# Changing a nanobody against a CopY family repressor

The target is a CopY family transcriptional repressor from Catenulispora, possibly one domain of it: MATGRRPSGALEQEVLATLWAAGRPLTPATVQEQVGGDLAYTTVKTILDRLHEKKMLTRVREGKAYAYTPVVEQADLAAEAMRAALEGSIDRPAVLSKFLGEISPDDAAVIRELLGDSP

The starting binder is a nanobody: DVQLVESGGGLVQAGGSLGLSCAASGTTLFAKNVGWYRQAPGKQREMVATSGSDGSTNYADSAKGRFTISRDNAKNTVYLQMNSLKPEDTAVYYCNYLELRGMRGLEDYWGQGTQVTVSS

Numbering is sequential along each chain, without an antibody scheme. Nothing here is measured: every structure and every effect on binding is computed.

The target site mixes charged and hydrophobic side chains in two stretches, Lys54 to Met56 and Thr69 to Glu80. The nanobody initially grips it through the CDR3 loop. Binder Leu100, Met103 and Leu106 provide packing, while Glu99 and Asp108 form salt bridges with target Arg83 and Lys55, respectively. Each variant is built from, and compared with, the best design so far, called the parent sequence.

## Leucine 98 to isoleucine

Between isoleucine 98 and the parent sequence, the predicted advantage goes to the parent. In CDR3, binder Leu98 only grazes target Lys55, yet the variant cannot be placed reliably. So light a contact does not explain the loss.

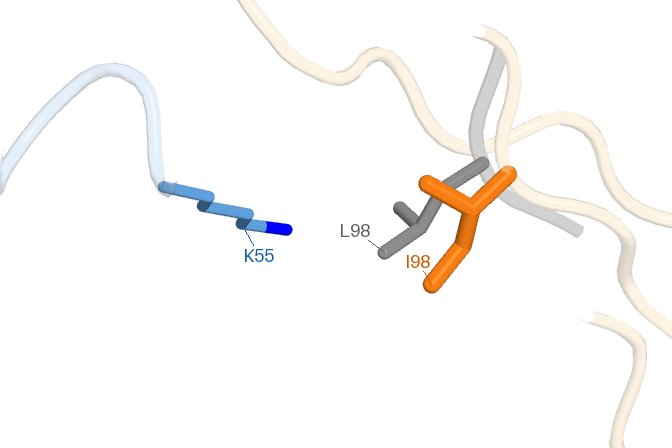
Leucine 98 to isoleucine beside target Lys55, with the old side chain gray, the new one orange and target residues blue. In every panel, a dashed line is a polar contact in that particular model; the text counts only contacts that most of the models share.

## Glycine 105 to histidine

The predicted outcome for histidine 105 is a large loss. Binder Gly105 brushes target Lys54 and Met56, while the variant has no dependable binding position. CDR3 may need glycine's small size or backbone freedom here.

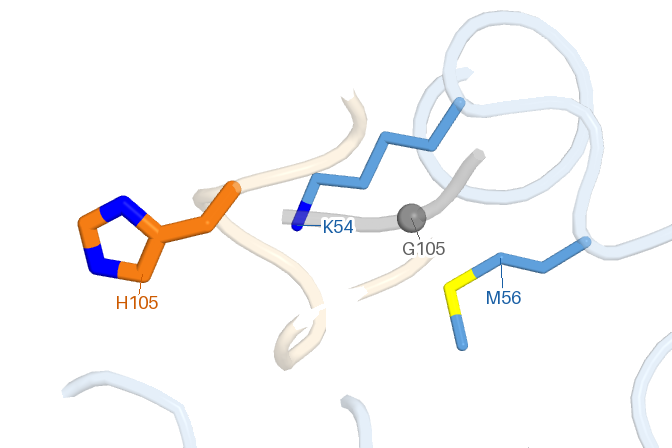
Glycine 105 to histidine, overlaid on the parent's pose, near target Lys54 and Met56.

## Arginine 101 to glutamine, glycine 102 to serine, aspartate 108 to asparagine

These changes are predicted to reduce affinity sharply. In the parent, binder Arg101 and Gly102 lightly touch target Glu80, and Asp108 pairs with target Lys55. The variant's placement is uncertain, and no single change can be blamed.

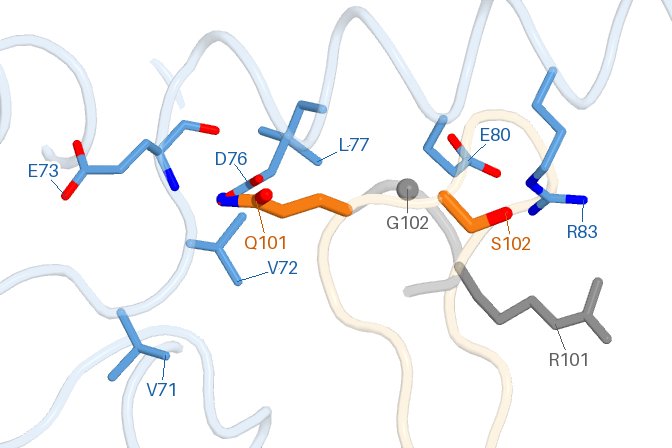
Arginine 101 to glutamine and glycine 102 to serine, overlaid on the parent's pose, near target Leu77, Glu80 and Arg83.

## Methionine 103 to asparagine

Asparagine 103 seems to diminish predicted affinity greatly. Binder Met103 packs against target Glu12, Gln13, Leu16 and Met56, and its backbone hydrogen-bonds to target Lys54. With short, polar asparagine, no convincing complex emerges, suggesting that this parent depends on that packing.

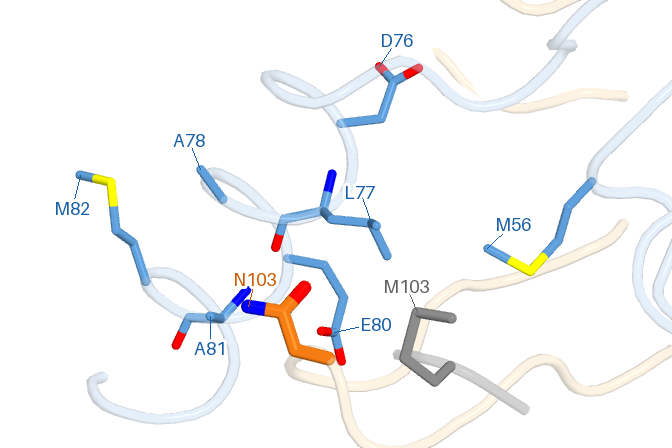
Methionine 103 to asparagine, overlaid on the parent's pose, near target Met56, Leu77 and Glu80.

## Methionine 103 to phenylalanine

Against phenylalanine 103, the parent sequence holds a large predicted advantage. The variant cannot be docked with confidence, although it stays hydrophobic. A rigid ring may fit poorly where flexible methionine lies against target Leu16 and Met56.

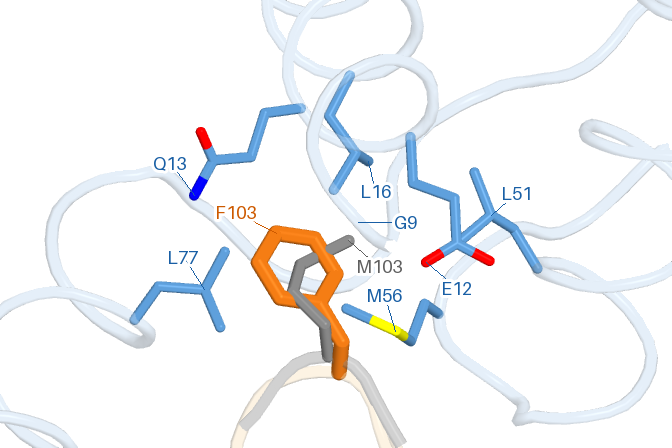
Methionine 103 to phenylalanine near target Gln13, Leu16 and Met56.

## Glycine 105 to glutamine, leucine 106 to glutamine, aspartate 108 to glutamate

The computed outcome for this trio is a heavy loss. Binder Leu106 packs against target Lys55 and Val72 and shares a backbone hydrogen bond with target Lys54. The variant's contacts are unresolved; making 106 polar and replacing Gly105 are both plausible causes.

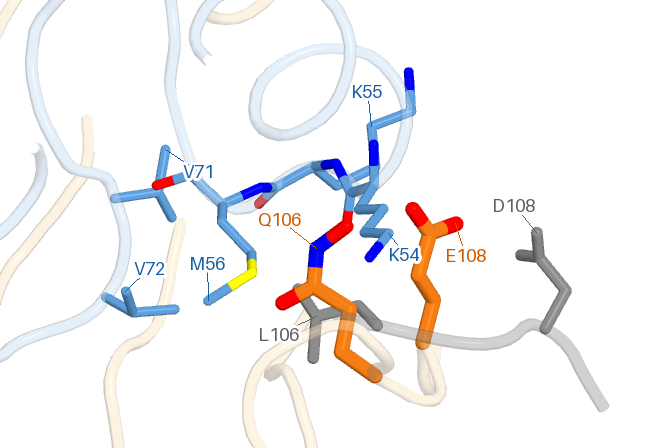
Leucine 106 to glutamine and aspartate 108 to glutamate near target Lys54, Lys55 and Val72.

## Glycine 102 to alanine, glycine 105 to histidine, aspartate 108 to tryptophan

This combination is predicted to weaken binding greatly, and it yields no trustworthy pose. Histidine 105 is already damaging alone, so we learn little about the other two changes.

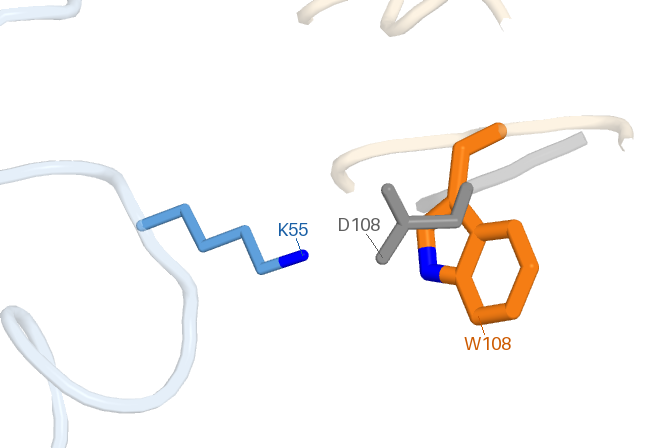
Aspartate 108 to tryptophan, overlaid on the parent's pose, beside target Lys55.

## Glycine 102 to valine

Valine 102 appears to cut modelled affinity steeply. Binder Gly102 skims target Met56, Leu77 and Glu80, whereas the variant finds no clear position. A branched side chain may crowd that surface or restrict the loop's turn.

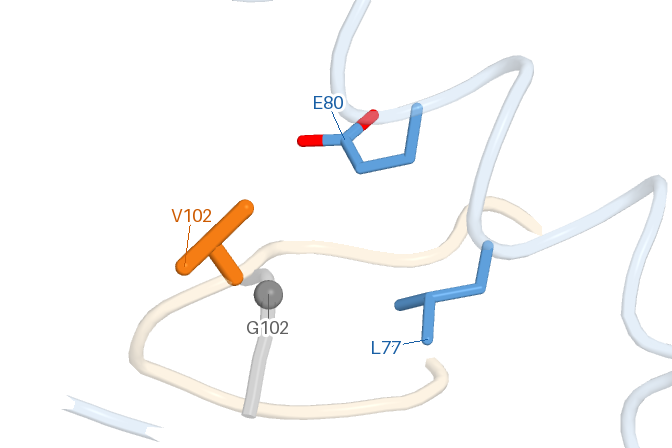
Glycine 102 to valine near target Leu77 and Glu80.

## Glycine 52 to arginine, aspartate 54 to serine, leucine 106 to tyrosine

Here the predicted advantage goes to the variant, which becomes the parent sequence. In CDR2, binder Gly52 and Asp54 have no steady target contact. The new Arg52 packs against target Val71, hydrogen-bonds to its backbone and forms a salt bridge with target Glu73. Binder Ser54 grazes Glu73, and removing a negative charge near that glutamate plausibly helps.

In CDR3, Tyr106 keeps leucine's contacts and extends the packing to target Met56. Both loops gain contacts, so the credit belongs to the set.

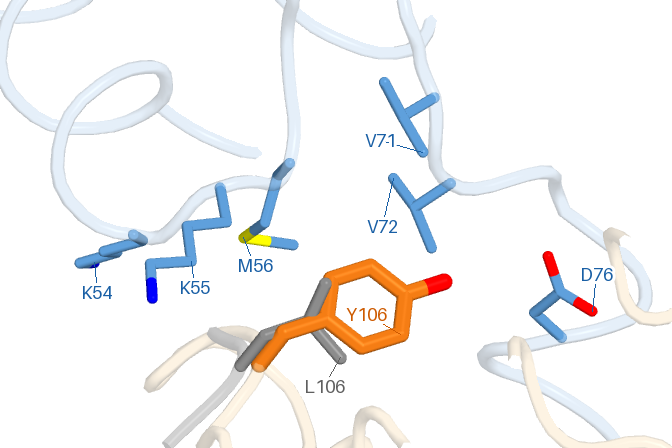
Leucine 106 to tyrosine near target Lys54, Lys55, Met56 and Val72.

## Arginine 52 to valine, serine 53 to threonine, tyrosine 106 to asparagine

The predicted result of these changes is a large loss, with no reliable pose. Valine cannot reproduce arginine's salt bridge to target Glu73, and asparagine lacks tyrosine's broad packing surface. Either could matter, as could altering binder Ser53 beside target Asp76.

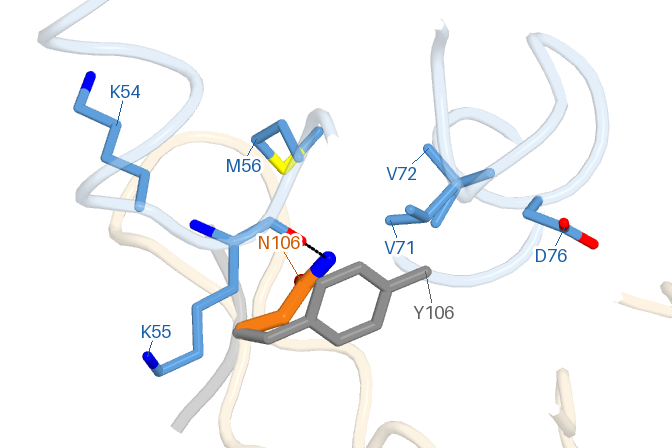
Tyrosine 106 to asparagine near target Lys55, Met56 and Val72.

## Aspartate 108 to glutamate

Glutamate 108 is predicted to preserve affinity. The longer side chain keeps the salt bridge with target Lys55 and also packs against it, while binder Gly102 gains a backbone hydrogen bond to target Glu80. These additions bring no clear benefit, and the parent stays.

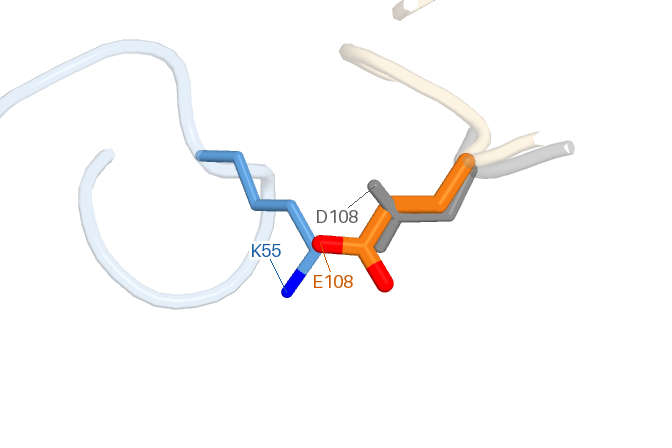
Aspartate 108 to glutamate beside target Lys55.

## Aspartate 108 to serine

Serine 108 seems to leave predicted affinity intact, and the parent again stays. The salt bridge with target Lys55 shrinks to a glancing contact. That charge pair apparently contributes little, perhaps because water competes for both partners.

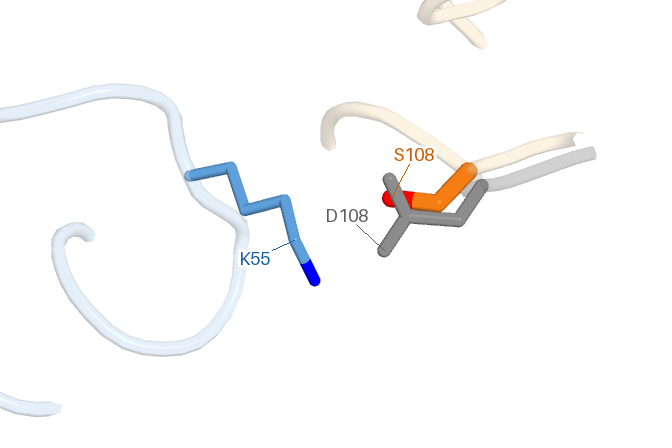
Aspartate 108 to serine beside target Lys55.

## Glycine 102 to asparagine, arginine 104 to proline, tyrosine 106 to valine

The parent sequence has a wide predicted advantage over this variant, whose placement is unresolved. Binder Arg104 only brushes target Lys54, but proline constrains the backbone. Losing Gly102 or the ring at 106 could also be responsible.

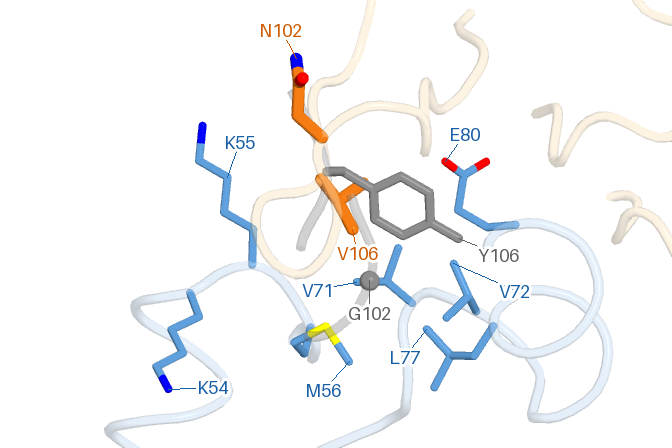
Tyrosine 106 to valine and glycine 102 to asparagine near target Met56, Val72, Leu77 and Glu80.

## Serine 53 to threonine, leucine 100 to isoleucine, glycine 105 to glutamate

The modelled outcome is a severe loss, without a credible complex. Binder Leu100 rests against target Val72, Asp76, Leu77 and Glu80, and isoleucine's different branching may fit less well. Gly105 is also replaced, however, so the cause remains open.

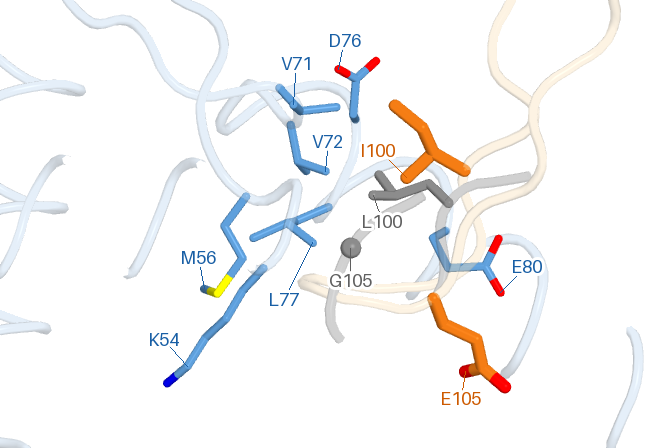
Leucine 100 to isoleucine and glycine 105 to glutamate near target Lys54, Val72, Leu77 and Glu80.

## Methionine 103 to leucine

Leucine 103 is predicted to reduce affinity. It keeps the backbone hydrogen bond to target Lys54 and packs against target Gly9 and Gln13, but loses methionine's contacts with Glu12, Leu16, Met56 and Leu77. Binder Arg52 also loses its hydrogen bond to target Val71, and binder Arg101 approaches the like-charged target Arg83. Leucine's shape may shift the whole interface unfavorably.

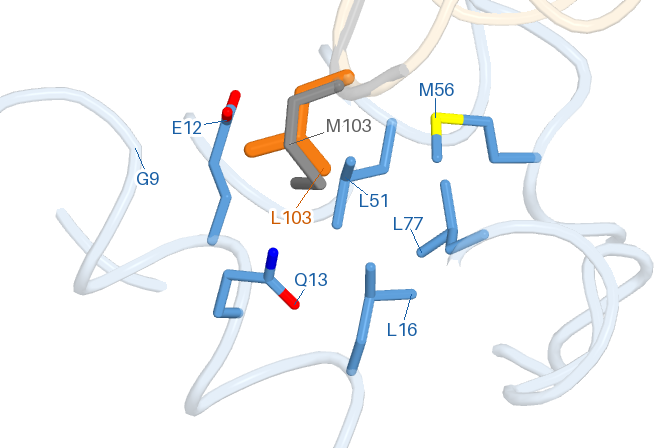
Methionine 103 to leucine near target Gly9, Gln13, Leu16 and Met56.

## Tyrosine 106 to histidine

Histidine 106 seems to lower computed affinity drastically, leaving the binder's position uncertain. Its smaller, more polar ring probably covers target Lys55, Met56 and Val72 poorly. Since leucine also supports a complex, hydrophobic surface may matter more than a ring.

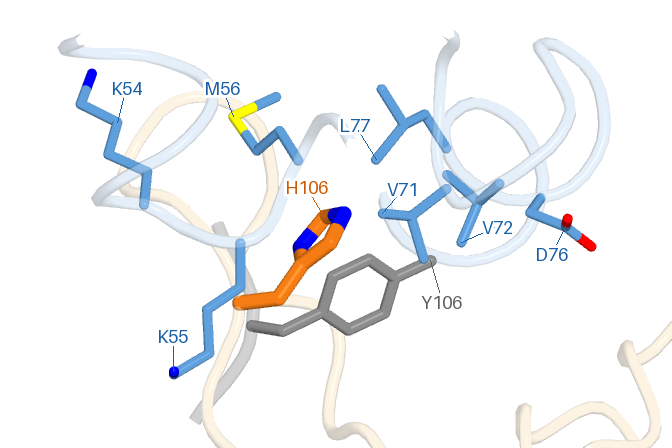
Tyrosine 106 to histidine near target Lys55, Met56 and Val72.

## Leucine 100 to aspartate

Against aspartate 100, the predicted advantage lies heavily with the parent. The variant has no settled pose. Aspartate would remove hydrophobic packing against target Val72 and Leu77 and put a negative charge beside target Asp76 and Glu80, both likely penalties.

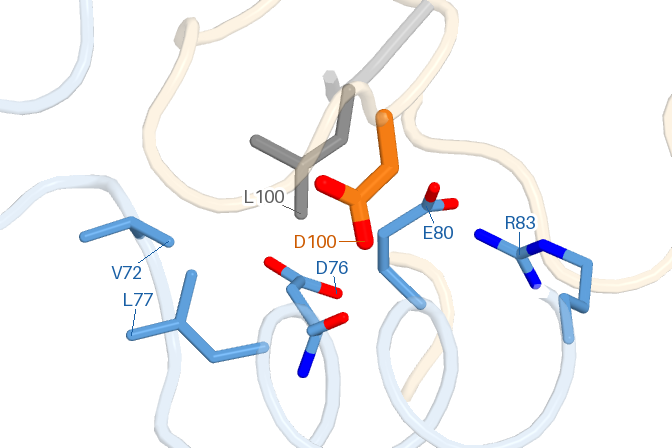
Leucine 100 to aspartate near target Val72, Asp76, Leu77 and Glu80.

## Phenylalanine 30 to arginine, asparagine 33 to proline, aspartate 108 to glutamate

The predicted outcome is a gain, and this variant becomes the parent sequence. In CDR1, neither residue at 30 steadily touches the target, and Pro33 grazes target Val71 as asparagine does. Binder Glu108 adds packing to the salt bridge with target Lys55, while binder Arg52 loses its hydrogen bond to Val71.

Glutamate 108 alone is neutral, which suggests that the CDR1 changes contribute. Proline might stiffen that loop, but the contacts do not explain the gain.

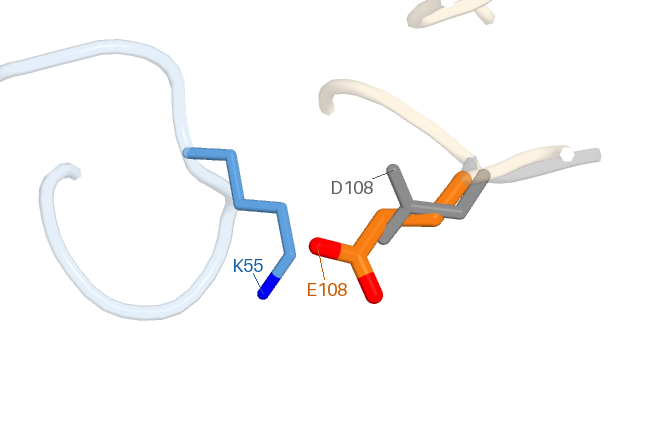
Aspartate 108 to glutamate beside target Lys55.

## Methionine 103 to asparagine in the current parent

Asparagine 103 is now predicted to enhance affinity, and it is carried forward. It gives up methionine's packing but keeps the backbone hydrogen bond to target Lys54. Binder Leu100 loses contact with target Val72, while CDR2 gains contacts with target Glu73: Arg52 packs against it, and Ser53 and the backbone of Ser54 hydrogen-bond to it.

The same change is strongly unfavorable in the starting sequence. Plausibly, the additional grip from CDR2 and Tyr106 now makes methionine dispensable, and a smaller residue lets the binder settle differently. A substitution's effect depends on the sequence around it.

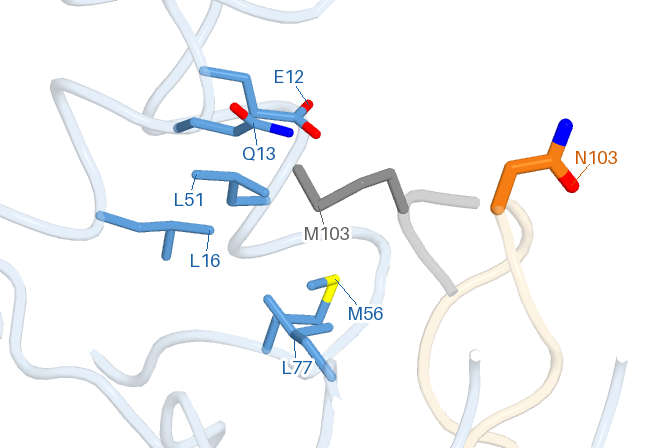
Methionine 103 to asparagine near target Gln13, Leu16, Met56 and Leu77.

## The resulting design

This last variant is the best overall, predicted to bind far better than the start, with moderate confidence in its interface: DVQLVESGGGLVQAGGSLGLSCAASGTTLRAKPVGWYRQAPGKQREMVATSRSSGSTNYADSAKGRFTISRDNAKNTVYLQMNSLKPEDTAVYYCNYLELRGNRGYEEYWGQGTQVTVSS

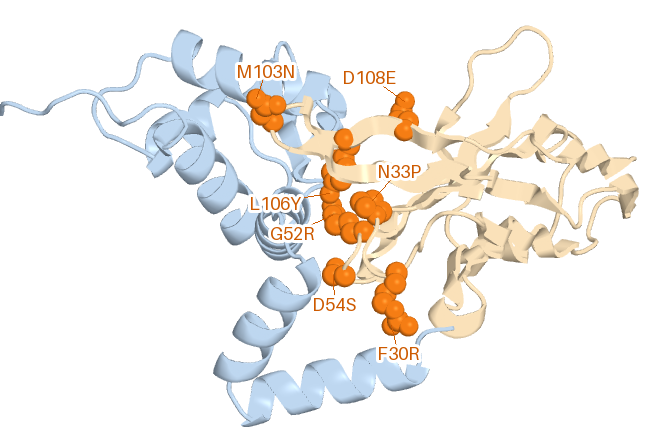
The final complex, with the target pale blue, the binder pale orange and side chains that differ from the start as orange spheres.

## What this target wants from a binder

The predictions favor a grip shared between two loops. In CDR3, they favor leucine at 100 against target Asp76, Leu77 and Glu80, and a large, mostly hydrophobic residue at 106. In the final model, Tyr106 covers target Lys55, Met56, Val71 and Val72 and hydrogen-bonds to Asp76. The binder's backbone bonds to target Lys54 at 103 and 106, and to Glu80 at 102.

In CDR2, the favored combination is arginine at 52 with serines at 53 and 54, gathered around target Glu73. Arg52 also bonds to the backbone of target Pro70, and Ser53 to Asp76. CDR1's Arg30 and Pro33 are favored as part of a set, with proline resting against target Val71.

Position 103 depends on context, favoring methionine at the start and asparagine once the other changes are present. Position 108 accepts aspartate, glutamate or serine. The predictions argue against replacing the glycines at 102 and 105, and against isoleucine at 98, negative charge at 100, leucine or phenylalanine at 103, and smaller polar residues at 106.